Q: What surface of the target does the binder cover?

A: A largely helical, hydrophobic face of SJCHGC02617 protein, from Protostomia, with charged loops at its edge. The binder is a 69-residue minibinder. All structures and outcomes here are computed predictions, not measurements.

Q: These are the starting sequences.

Target, possibly one domain of the protein: MQKLDREARICRLLKHPNIVRLYDNIQDEGFHYLVFDLVTGGELFEDIVAREFYSEADASNCMQQIIESVNYCHQNNIVHRDLKPENLLLASKSKGAAVKLADFGLAIEVQGDQPAWFGLPALLAIYLLRFYAKNRMERQ

Binder: MTKEEVREKVKEAIKESPNALLELFESAKSDKERLLIAIMVIAGDPIKDEDVTEEQLIANLEAIIKAAQ

Each variant swaps binder residues in the incumbent, the best design so far. Does A68L compromise recognition of the target?

A: No, predicted recognition is about the same. Near the end of helix 4, alanine only grazes target Y127, while leucine rests against it. The added contact brings no clear benefit, so the starting design stays.

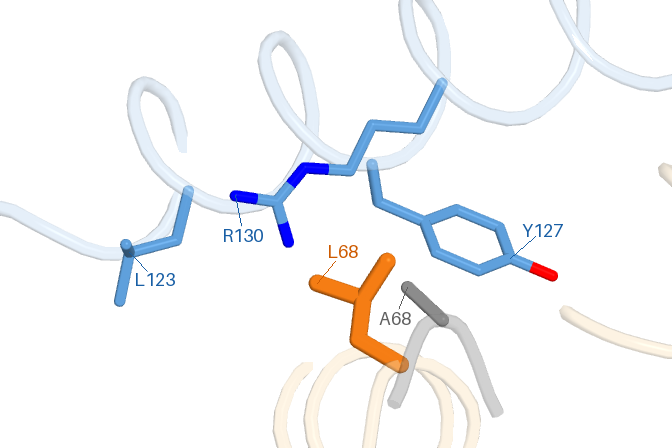
A68L near target L123, Y127 and R130, with the old side chain gray, the new one orange and target residues blue. The close-ups each come from a single predicted structure, whose polar contacts are dashed; the text follows the consensus of the predictions, so the two can differ.

Q: Does the I65K variant still hold onto the target as well?

A: Yes, about as well in the model, and it is not kept. This helix 4 isoleucine has no lasting target contact. Lysine reaches target L123, presumably with the hydrocarbon part of its side chain.

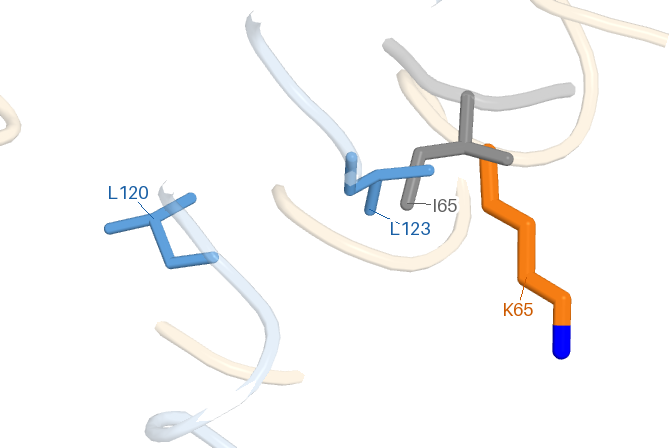
I65K beside target L120 and L123.

Q: Does I65R reduce the binder's affinity?

A: No, it leaves predicted affinity about as it is. Arginine also reaches target L123, while binder E26 gains a hydrogen bond to target Y127 and binder L61 loses target L124. Position 65 seems to tolerate long, positive side chains without profiting from them.

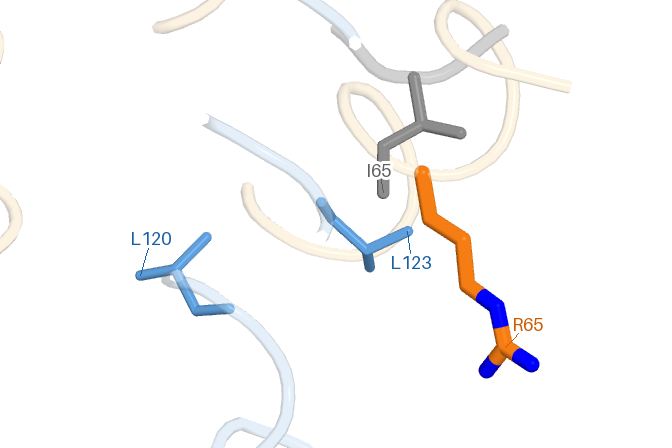
I65R beside target L120 and L123.

Q: Should I expect I39F/P46F/I47A/I65K to leave binding intact, or change it?

A: Change it, for the better by prediction, making this the incumbent. In helix 3, I39 touches target L44 and I66. Phenylalanine keeps those and adds target F45, P85 and L88, plausibly filling a hydrophobic pocket more completely.

In the following loop, F46 brushes target W117 where proline made no steady contact, and A47 settles against that ring, which isoleucine only skimmed. Binder K65 now lies on target Y127. I65K alone made little difference, but no single swap can take the credit.

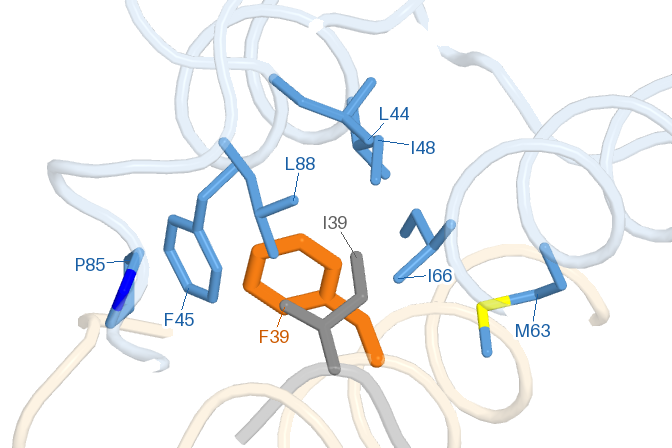
I39F among target L44, F45, I48, M63, I66, P85 and L88.

Q: Where does I42V land relative to the incumbent?

A: On par in the predictions, so isoleucine stays. From helix 3 it touches target M63, I66, I67, A122 and A125, whereas the shorter valine retains only I66. The contacts don't explain why that loss costs so little.

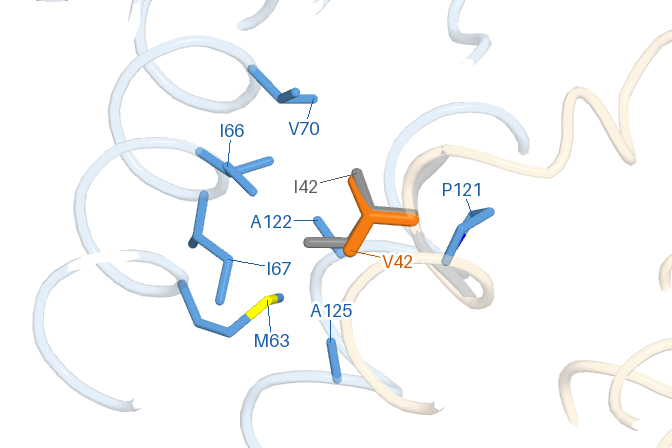
I42V facing target M63, I66, I67, A122 and A125.

Q: What's the verdict on K3R/F25Y/R34K/F39L?

A: Unfavourable, with much weaker predicted binding. In helix 1, R3 preserves the lysine's salt bridges to target E43, E46 and E86. In helix 2, Y25 keeps target L128 and Y132 and adds F131. Binder K34, like the arginine, leans on target Y132. Binder L39, however, gives up target I66, P85 and L88. An underfilled pocket is a likely cause, though the swaps are not separated.

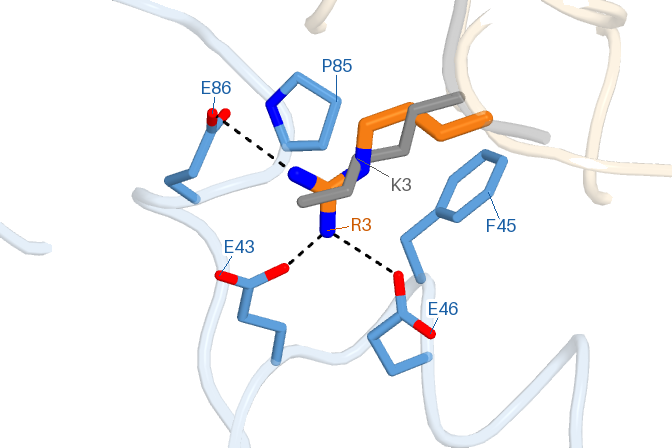
K3R near target E43, F45, E46, P85 and E86.

Q: Does K32M compromise recognition?

A: Yes, predicted recognition is compromised. Early in helix 3, lysine lies against target I48 and V49 and hydrogen-bonds to the V49 backbone. Methionine has no side-chain donor and only grazes target I48 and R51. This spot apparently needs a polar tip as well as length.

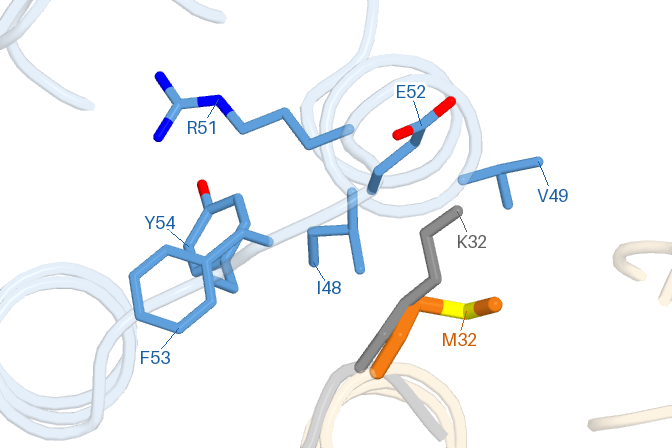
K32M near target I48, V49 and R51.

Q: Does the A43G variant hold on as well as the incumbent?

A: No, it is predicted to hold on far less well. Late in helix 3, alanine nestles against target K84 and P85, while glycine just skims target L83. Binder A38 also loses target M63, and binder V41 loses target P121. Removing the methyl group may both loosen the fit and make the helix less stable.

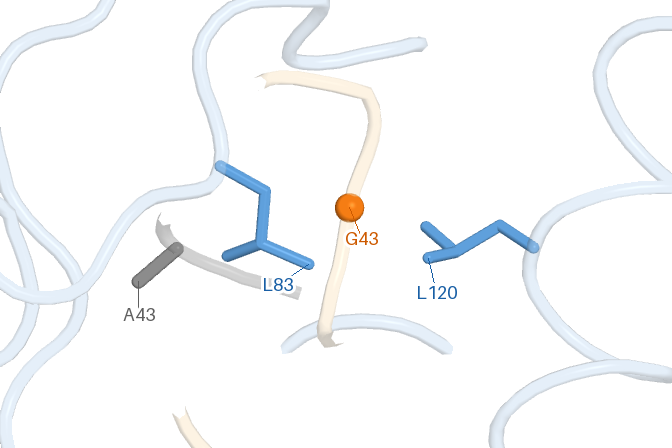
A43G near target L83 and L120, with the old binder laid onto the new pose.

Q: Does L22R/F39V/I42M/I64V reduce affinity?

A: Yes, predicted affinity drops sharply. Binder R22 in helix 2 keeps the leucine's contact with target F131. Binder M42 retains target I66, A122 and A125 but loses M63 and I67. Binder V64 adds target L124 to Y127 and L128. Binder V39 makes only glancing contacts in the pocket phenylalanine occupied. That again suggests 39 needs bulk, but the other swaps may contribute.

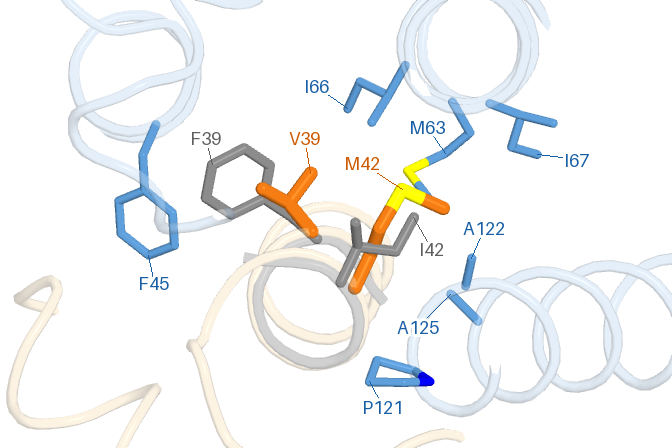
I42M and F39V among target F45, M63, I66, I67, A122 and A125.

Q: Should I expect V41L/D45Y/K48W/L61V to change binding?

A: Yes, greatly for the worse in the model. Binder L41 trades target P121 for A125 while keeping L124, and binder V61 keeps the leucine's partners, target L123, L124 and Y127.

The binder's loop changes more. Its D45, though close to the like-charged target D82, makes a backbone hydrogen bond with target L83. Its K48 forms a salt bridge with that D82 and bonds to the target R81 backbone. The replacements lose these links, with tyrosine lying on target P121 and tryptophan on target W117. The lost polar pairing may matter, although no swap is isolated.

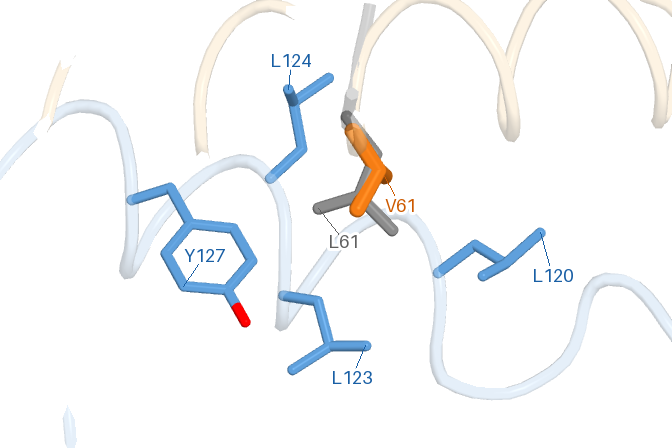
L61V near target L120, L123, L124 and Y127, with the old binder laid onto the new pose.

Q: Where does A68V land?

A: Level with the incumbent by prediction, so it is not adopted. Alanine now touches target F131. Valine adds target R130 and a backbone hydrogen bond to target K134, while binder A47 loses target W117. As with leucine, extra bulk at this helix end seems to buy little.

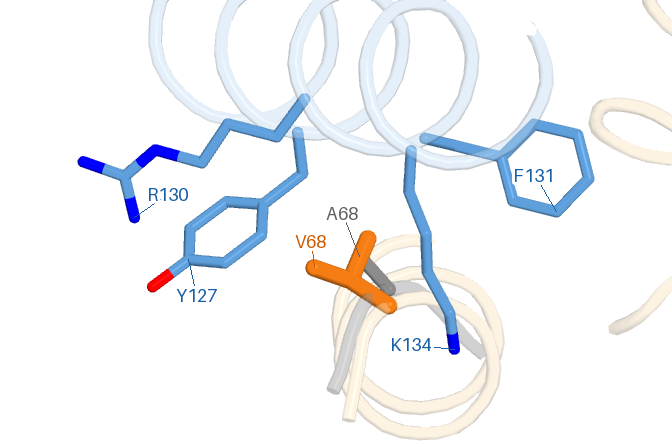
A68V beside target Y127, R130, F131 and K134.

Q: What's the verdict on G44Q?

A: Unfavourable, as modelled binding weakens. Glycine ends helix 3 and grazes target L83; glutamine grazes target P121 instead. Farther away, binder V6 loses target F45 and binder K32 no longer rests on target V49. Glycine may allow a backbone turn that glutamine disfavours, shifting the fit.

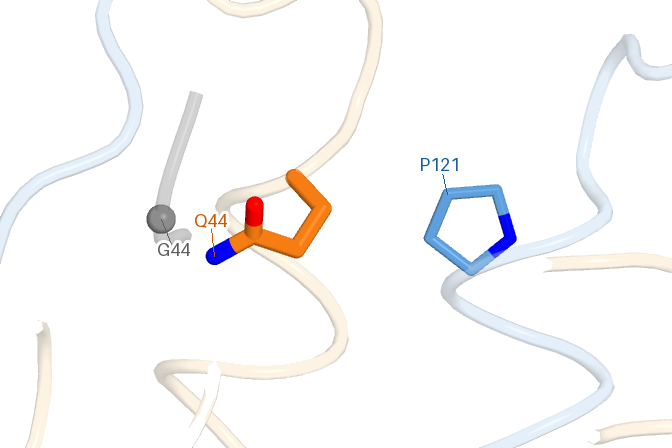
G44Q near target P121, with the old binder laid onto the new pose.

Q: Does K3Y compromise recognition?

A: Yes, severely in the predictions. Tyrosine keeps the lysine's contacts with target F45 and P85 but cannot form its salt bridges to target E43, E46 and E86. Binder K32 also loses its hold on target V49. The acidic patch appears to need a positive partner.

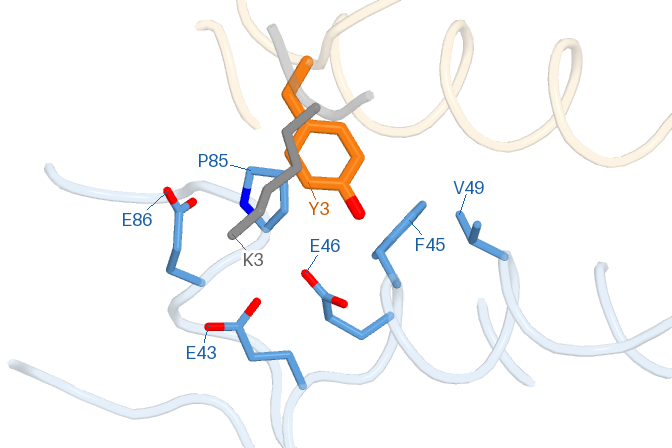
K3Y facing target E43, F45, E46, P85 and E86.

Q: Does the I64T variant still hold on as well?

A: Yes, and even better by prediction, so it becomes the incumbent. In helix 4, threonine touches target Y127 and L128 just as isoleucine does. Binder L21 and N60 gain target L124 as binder L61 loses it, and binder L57 gains target P121. A smaller, more polar residue may let the helix settle differently, but the contacts give no clear explanation.

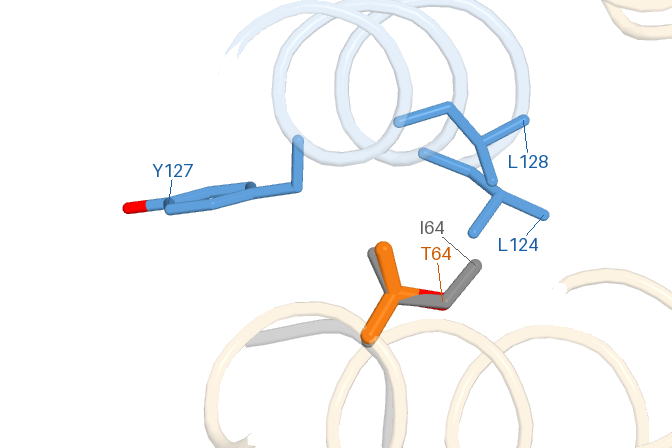
I64T beside target L124, Y127 and L128.

Q: Does I42R reduce affinity?

A: Yes, the computed reduction is large. Arginine keeps target M63 and A122 but loses the isoleucine's contacts with I66 and A125, and binder A43 loses target K84. Since valine is tolerated here, the likely trouble is forcing a long, charged side chain into a hydrophobic site.

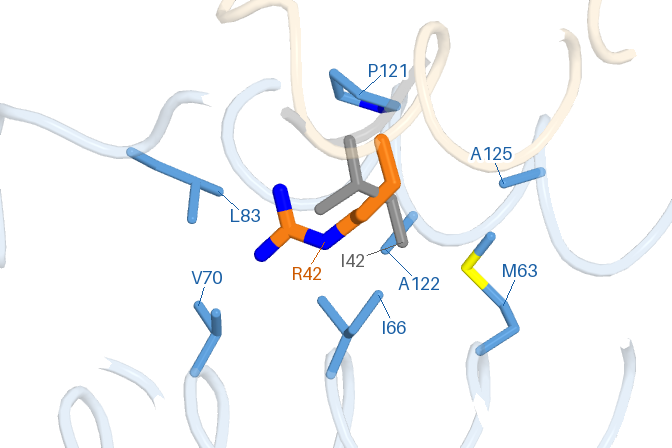
I42R among target M63, I66, V70, A122 and A125.

Q: Should I expect K3P/F39Y/A67T/Q69I to leave binding intact?

A: No, expect a large change for the worse. Proline at 3 keeps only target P85, losing F45 and the salt bridges. Binder Y39 loses target L44 and brings a hydroxyl to a hydrophobic pocket. At the binder's tail, T67 stays on target F131 but drops the alanine's backbone bond to target K134, while I69 keeps the glutamine's. The lost charge fits the K3Y result, though the blame may be shared.

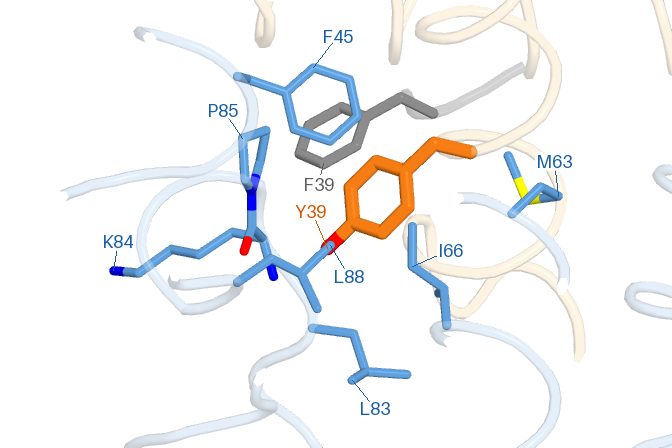
F39Y among target F45, M63, I66, P85 and L88.

Q: Which design comes out best overall?

A: The one carrying I39F/P46F/I47A/I64T/I65K. Its interface is confidently modelled, and it is predicted to bind far better than the start.

Final binder: MTKEEVREKVKEAIKESPNALLELFESAKSDKERLLIAFMVIAGDFAKDEDVTEEQLIANLEATKKAAQ

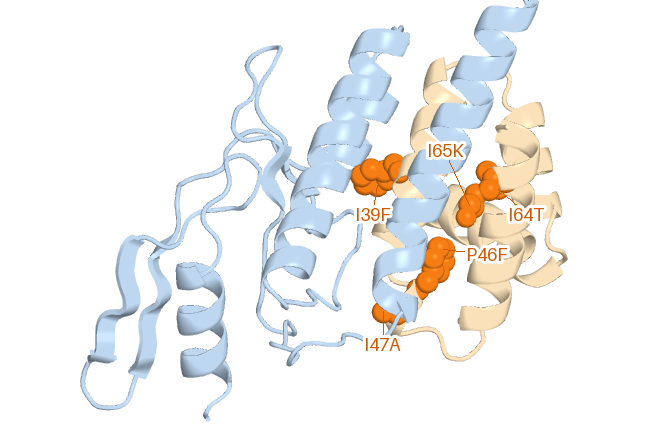
The final complex, with the target pale blue, the binder pale orange and side chains that differ from the start as orange spheres.

Q: What does this target want from a binder?

A: The predictions favor a hydrophobic helix 3, with binder L35, L36, F39, M40 and I42 covering the surface around target F45, I48, M63 and I66. Phenylalanine looks best at 39, though it was only changed alongside other residues. Position 42 accepts isoleucine or valine, followed by alanine at 43 and glycine at 44.

Around that core, they favor lysine at 3 for the target's glutamates, lysine at 32 for its backbone and, less certainly, lysine at 48 for target D82. Binder helices 2 and 4 cover target L124, Y127, L128 and F131, with threonine preferred over isoleucine at 64. Positions 65 and 68 look permissive.

They argue against removing the charge at 3 or the hydrogen-bond donor at 32, putting arginine at 42, shrinking 43, enlarging 44 and, probably, shrinking 39.